The target is the U6 snRNA-associated Sm-like protein LSm4 from flowering plants (Mesangiospermae).

Target sequence: MLPLSLLKTAQGHPMLVELKNGETYNGHLVNCDTWMNIHLREVICTSKDGDKFWRMPECYIRGNTIKYLRVPDEVIDKVQEETSKSRSGLS

Starting nanobody, numbered sequentially: QVQLQESGGGLVAAGGSLRLSCAASGNLSRLTTVGWYRQAPGKERELVASIYGDTRTDYADSVKGRFTISRDNAKNTVYLAMASLKPEDTAVYYCAALKLSVRRVSGLLISLTDYWGQGTQVTVSS

The predicted pose of the binder on its target:
């Protein structure tokens, strides 16, 4: 499965984005591109120390600033239901 | 670890052609996205062309129909064929790549690693 197909299924779902600078962005995925430039909505940004946070209606995150993305389990279950029982490249 | 090295830049007259090459020190087939960015003096770096996987290409509007990106995984090389060059194409061209690593750890954890070359100058004269 190509990662972009997974992320297209993740649209509208919660996503955690951790940046290289240690800040985290928790919001709902609106869209992403093949360089992982990401548009989030209803965002909470948390400082690297976890002691400050901000709410934002939306934000755009450049892919080259991202260290990690985390996609919730319900998105994985939805992809598996749609693609069949066979698996390749993800286990 | 992947290292990217560009070649093929230089001085060319308007209307001319160049082919840039980007040699990868590693397995190019494991890179999710590869492509070319450029940066002109006083401007921000911009995406020129990219390949996702082996066949899905995307181009900046300013280069559509003139530039062609390709990748040869057997040679670990990405190419940018540039035709009908204009003075506005003058820039440093950078090869870039993105590797995504996926682990299943309470959901999916997708780790991002980007790679950049050192750049090659393309100059298009009047």
């Amino acid at each position: 499965m190509l990662p972009l197909s997974l992320l297209k299924t993740a649209q509208g779902h919660p996503m955690l984005v951790e940046l290289k600078n240690g800040e985290t962005y928790n919001g709902h995925l609106v869209n992403c591109d093949t360089w992982m430039n990401i548009h989030l909505r209803e965002v909470i940004c948390t400082s690297k120390d976890g002691d400050k946070f901000w709410r934002m209606p939306e934000c755009y995150i450049r892919g080259n600033t991202i260290k990690y993305l985390r996609v919730p389990d319900e998105v994985i279950d939805k992809v598996q239901e749609e693609t069949s029982k066979s698996r390749s490249g993800l286990s | 670890q992947v290292q990217l090295q560009e070649s093929g830049g230089g001085l060319v007259a308007a209307g001319g052609s160049l082919r840039l090459s980007c040699a990868a020190s590693g397995n190019l087939s494991r890179l999710t996205t590869v492509g070319w960015y450029r940066q002109a003096p006083g401007k921000e770096r911009e995406l020129v062309a990219s390949i996702y996987g082996d066949t899905r290409t995307d181009y900046a509007d300013s280069v559509k129909g003139r530039f062609t990106i390709s990748r040869d995984n057997a040679k670990n090389t990405v190419y940018l064929a540039m035709a009908s060059l204009k003075p506005e194409d003058t820039a440093v061209y950078y090869c870039a790549a993105l590797k995504l690593s996926v682990r299943r750890v309470s959901g999916l954890l997708i780790s991002l690693t980007d790679y950049w070359g050192q750049g090659t100058q393309v100059t298009v004269s009047s």

All structures and outcomes here come from computational predictions, not from measurements.

What does the swap Y52L do, given that binder Tyr52 in CDR2 lies against target Leu2, Leu4 and Thr34 and hydrogen-bonds to the Leu4 backbone?

Result: The candidate ranks far worse than its parent sequence, the starting design, and has no reliable pose. Leucine lacks both ring and hydroxyl, and either may matter.

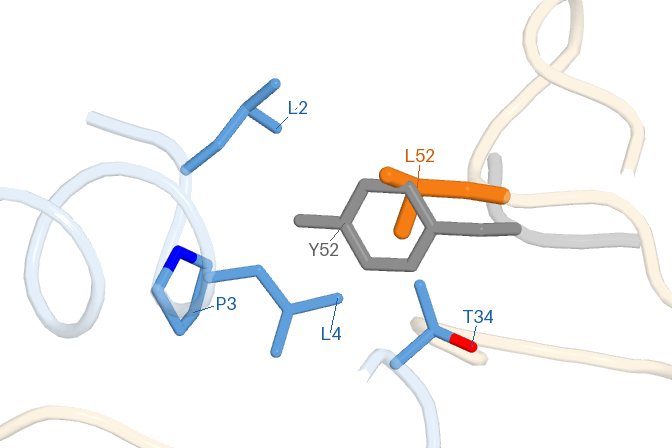
Y52L near target Leu2, Pro3, Leu4 and Thr34, with the old side chain gray, the new one orange and target residues blue. Each close-up shows one of several predicted models, with close polar atoms joined by dashes; a bond that most other predictions lack is treated as absent in the text.

How does L109F fare in CDR3, where the leucine rests on target Tyr68?

Result: Computed binding is essentially unchanged, and the swap is dropped. Phenylalanine reaches target Arg70 as well, but binder Val105 and Ser106 lose their backbone hydrogen bonds to that arginine, perhaps cancelling the benefit.

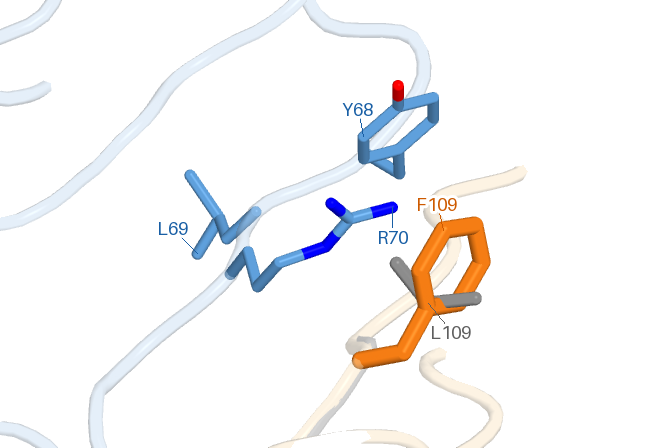
L109F beside target Tyr68, Leu69 and Arg70.

What follows from L100V, which shortens a CDR3 side chain touching target Pro3 and Met36?

Result: A predicted gain makes this the parent sequence. Valine keeps only the Pro3 contact. The smaller, branched residue may suit the loop, though the contacts do not explain the improvement.

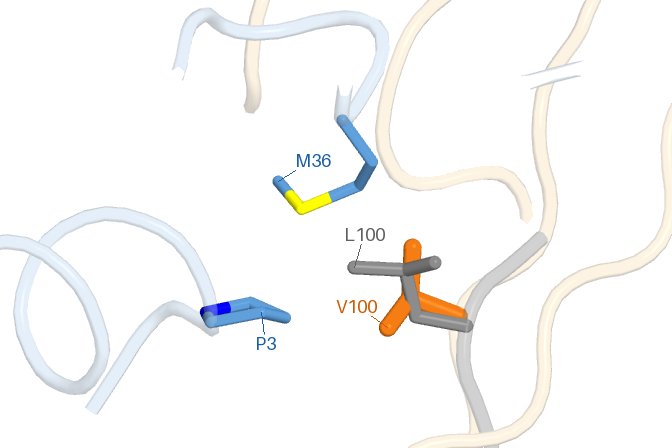
L100V with target Pro3 and Met36.

What about T33W/A96I/A97F/G107K? Binder Thr33 and Ala96 touch target Trp35, and Ala97 grazes it. Thr33 also hydrogen-bonds to the target's Thr34 backbone, and Gly107 uses its own backbone to bond to target Asp73.

Result: Computed binding goes down sharply, leaving the pose uncertain. Crowding around Trp35 is plausible, but no single swap can be blamed.

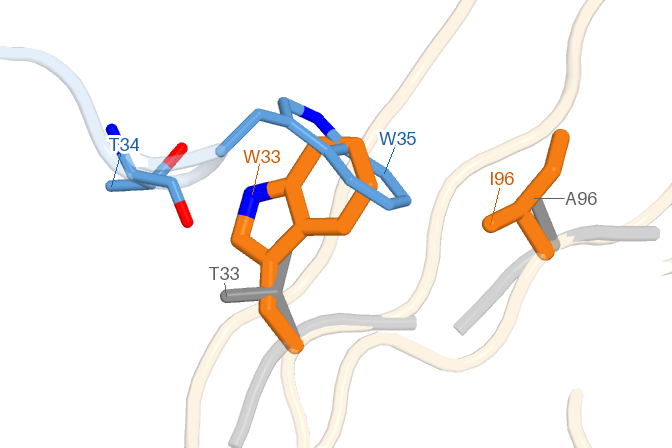
T33W and A96I overlaid on the parent pose, near target Thr34 and Trp35.

How does S50L/Y52W/R56I/R104T compare? In CDR2, Ser50 meets target Trp35, Tyr52 covers Leu2, Leu4 and Thr34, and Arg56 touches Thr34. In CDR3, Arg104 leans on target Ile76.

Result: This candidate ranks far worse, with no dependable placement. Added bulk in CDR2 or the missing tyrosine hydroxyl could contribute.

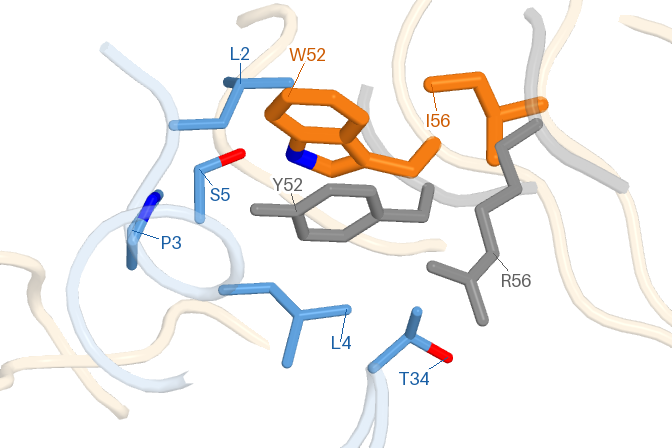
Y52W and R56I overlaid on the parent pose, near target Leu2, Leu4 and Thr34.

What happens with I110Q? This CDR3 isoleucine contacts target Leu7 and Leu69 and pairs backbone to backbone with Leu69.

Result: The predicted loss is large, and no convincing pose emerges. Glutamine could still make backbone bonds, so the likely problem is its polar amide among hydrophobic side chains.

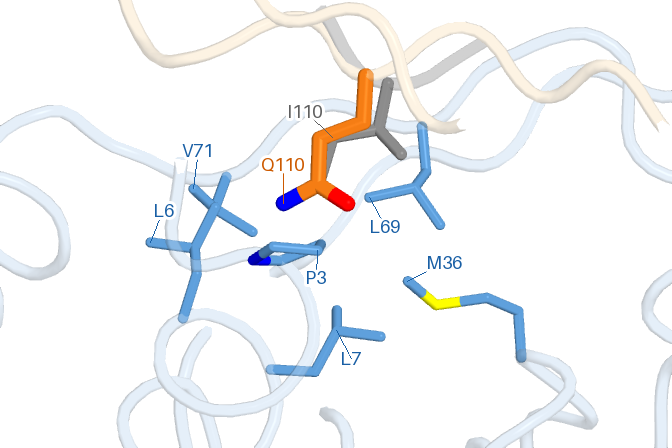
I110Q among target Leu6, Leu7, Met36 and Leu69.

Where does G53F/A96I/V100I/L112E land? Binder Gly53 skims target Leu2, Ala96 touches Trp35, and Val100 touches Pro3. Binder Leu112 sits against target Met36 and Ile66 while pairing with the Lys67 backbone.

Result: It is predicted to bind far worse, and its position is unresolved. Burying glutamate in a greasy patch is one suspect, and added bulk elsewhere is another.

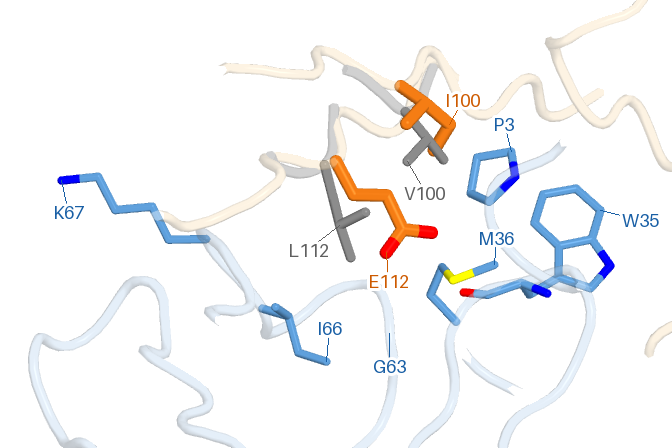
L112E and V100I overlaid on the parent pose, near target Pro3, Met36, Ile66 and Lys67.

What comes of T32D/R56G/S106R/L108V? Binder Thr32 touches target Pro3, Arg56 touches Thr34, and the Ser106 backbone bonds to Arg70. Binder Leu108 contacts target Leu6 and Ile76 and pairs with the Val71 backbone.

Result: Computed binding falls steeply. Arg106 and Val108 keep the backbone bonds, but Val108 trades target Leu6 for Val71, leaving Leu6 to binder Ile110. Asp32 and Gly56 make no lasting contact, and binder Gly107 releases target Asp73. These losses may add up.

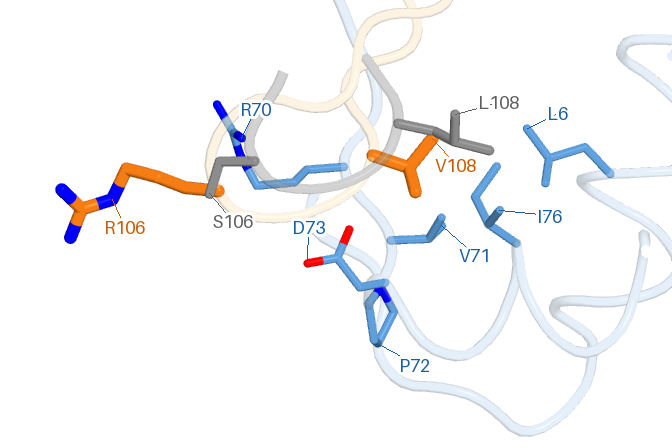
L108V and S106R near target Leu6, Arg70, Val71 and Ile76.

And R30S/L108V/L109I/S111G? Binder Arg30 has no stable target contact, Leu108 meets target Leu6, Val71 and Ile76, Leu109 rests on Tyr68, and Ser111 brushes Lys67 and Tyr68.

Result: The candidate ranks worse, although Ile109 adds target Arg70 and binder Arg104 gains a salt bridge to target Asp77. Val108 again cedes Leu6 to Ile110. That shortening, or a strand loosened by glycine, might be responsible.

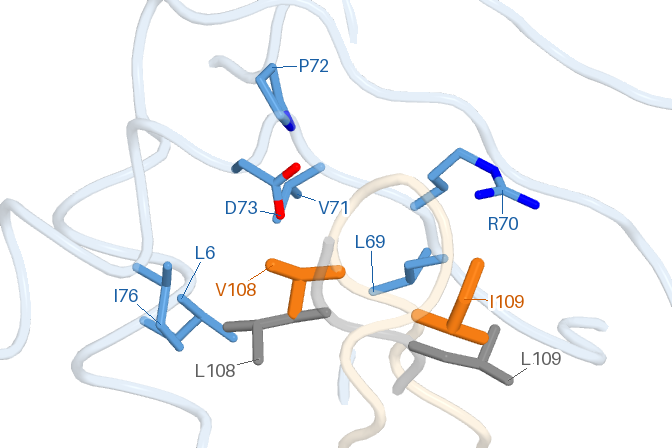
L108V and L109I near target Leu6, Arg70, Val71 and Ile76.

What is the effect of G35W/Y52I/G53Y/V100F? Binder Gly35 and Gly53 lightly touch target Trp35 and Leu2, respectively. Binder Tyr52 covers target Leu2, Leu4 and Thr34, and Val100 meets Pro3.

Result: A large predicted loss comes with no trustworthy pose. The new rings may not fit, and Tyr52 is gone too, so the causes cannot be separated.

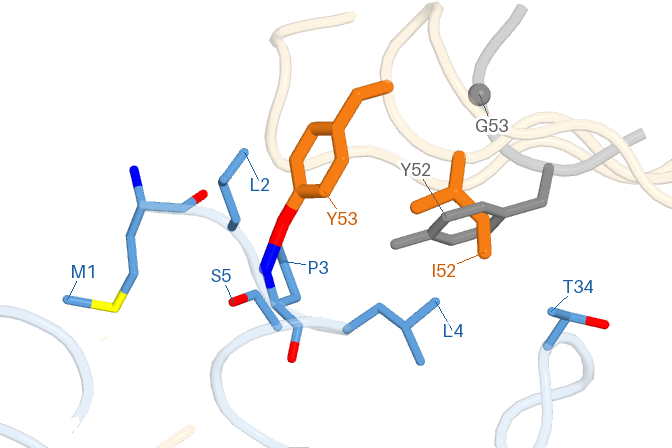
Y52I and G53Y near target Leu2, Pro3, Leu4 and Thr34.

What does D114Y do to a CDR3 position that forms a salt bridge with target Lys20?

Result: Computed binding goes up, and this becomes the parent sequence. Tyrosine gives up the salt bridge but lies against target Trp35, Gly63 and Asn64, hydrogen-bonding to the backbones of Trp35 and Gly63. Binder Leu108 and Ile110 also gain contact with target Val71 and Leu6, respectively. Ring packing plus hydrogen bonding probably outweighs the lost charge pair.

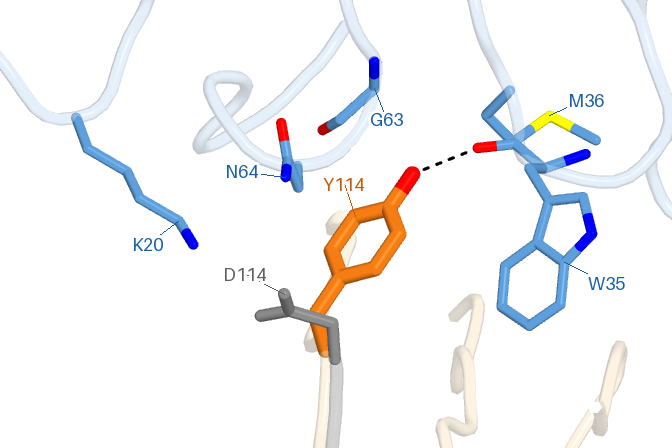
D114Y with target Lys20, Trp35, Gly63 and Asn64.

How does S111D fare, where the CDR3 serine only brushes target Lys67 and Tyr68?

Result: The ranking holds about level, so the parent sequence stays. Aspartate remains peripheral, with no salt bridge to Lys67, while binder Leu112 loses its backbone bond to that lysine.

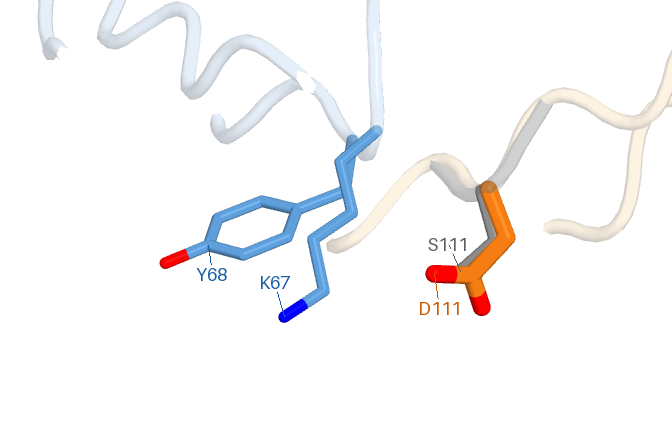
S111D beside target Lys67 and Tyr68.

What about T32V/V105G/L109I/S111D? Binder Thr32 touches target Pro3, the Val105 backbone bonds to Arg70, Leu109 rests on Tyr68, and Ser111 skims Lys67 and Tyr68.

Result: The candidate is predicted to bind better, and all four swaps carry forward. Val32 keeps Pro3, Ile109 spans Tyr68 and Arg70, Gly105 loses steady contact, and Asp111 stays marginal. Nonpolar packing by Val32 or Ile109 may help, but neither is tested alone.

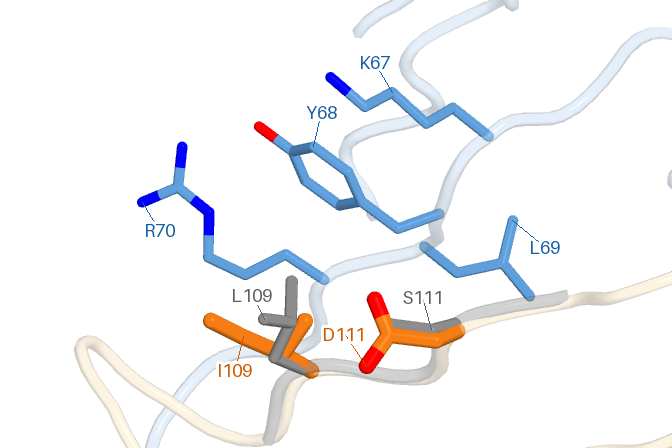
L109I and S111D along target Lys67, Tyr68, Leu69 and Arg70.

What happens when S50Y enlarges a CDR2 residue lying against target Trp35?

Result: It ranks far worse. Tyrosine touches Trp35 and hydrogen-bonds to target Thr34, but binder Arg56 loses its Thr34 contact. The ring may disturb an already snug fit.

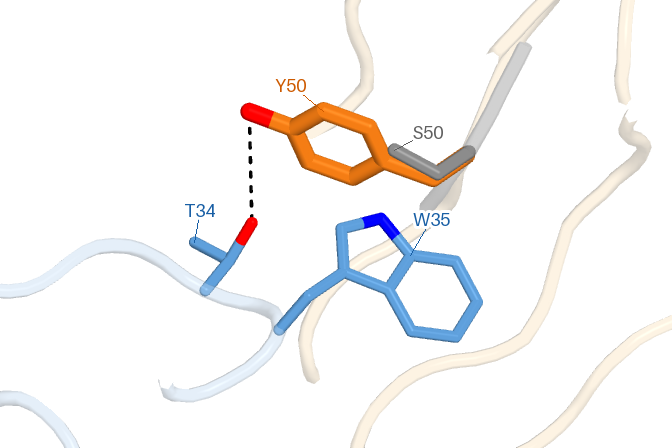
S50Y beside target Thr34 and Trp35.

How does R56Y compare, with the CDR2 arginine resting on target Thr34?

Result: Predicted binding hardly moves, and arginine is retained. Tyrosine makes the same contact, suggesting that positive charge is dispensable here.

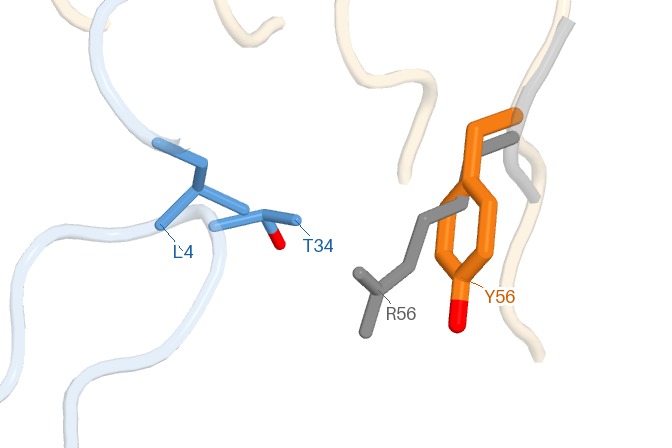
R56Y near target Leu4 and Thr34.

What follows from G35M, where the binder's CDR1 glycine only grazes target Trp35?

Result: Computed binding drops a long way. Methionine and binder Asp58 now touch the tryptophan, but binder Thr33, Tyr37 and Ala96 lose it. Glycine probably leaves the space that lets this ring settle into its pocket.

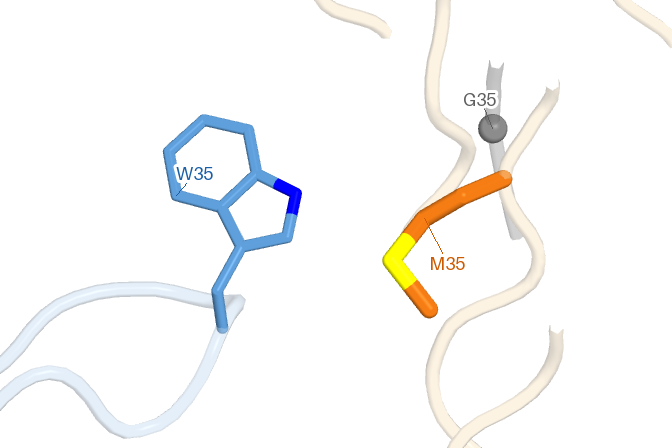
Binder G35M against target Trp35.

The best design carries T32V/L100V/V105G/L109I/S111D/D114Y. It ranks far better than the start and has a confidently predicted interface.

Final sequence: QVQLQESGGGLVAAGGSLRLSCAASGNLSRLVTVGWYRQAPGKERELVASIYGDTRTDYADSVKGRFTISRDNAKNTVYLAMASLKPEDTAVYYCAALKVSVRRGSGLIIDLTYYWGQGTQVTVSS

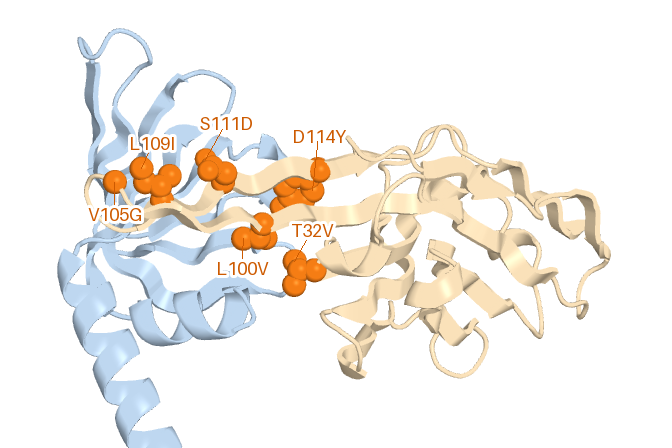
The final complex, with the target pale blue, the binder pale orange and side chains that differ from the start as orange spheres.

The predictions favor a pocket for target Trp35, lined by binder Thr33, Tyr37, Leu47, Ser50, Ala96 and Leu98, with Gly35 and Ser50 kept small. Alongside it, they favor tyrosine at binder position 114 to combine packing with hydrogen bonds, Tyr52 against target Leu2, Leu4 and Thr34, and compact valine at binder position 100 against target Pro3.

They also favor a CDR3 strand paired with the backbones of target Val71, Leu69 and Lys67, using hydrophobic binder Leu108, Ile110 and Leu112 to cover target Leu6, Ile76, Leu69, Met36 and Ile66. Binder positions 56, 109 and 111 tolerate some variation. The changes to avoid are filling the Trp35 pocket, replacing Tyr52 with leucine and making position 110 polar. Evidence from combined swaps also argues, less firmly, against shortening Leu108 or putting a charge at position 112.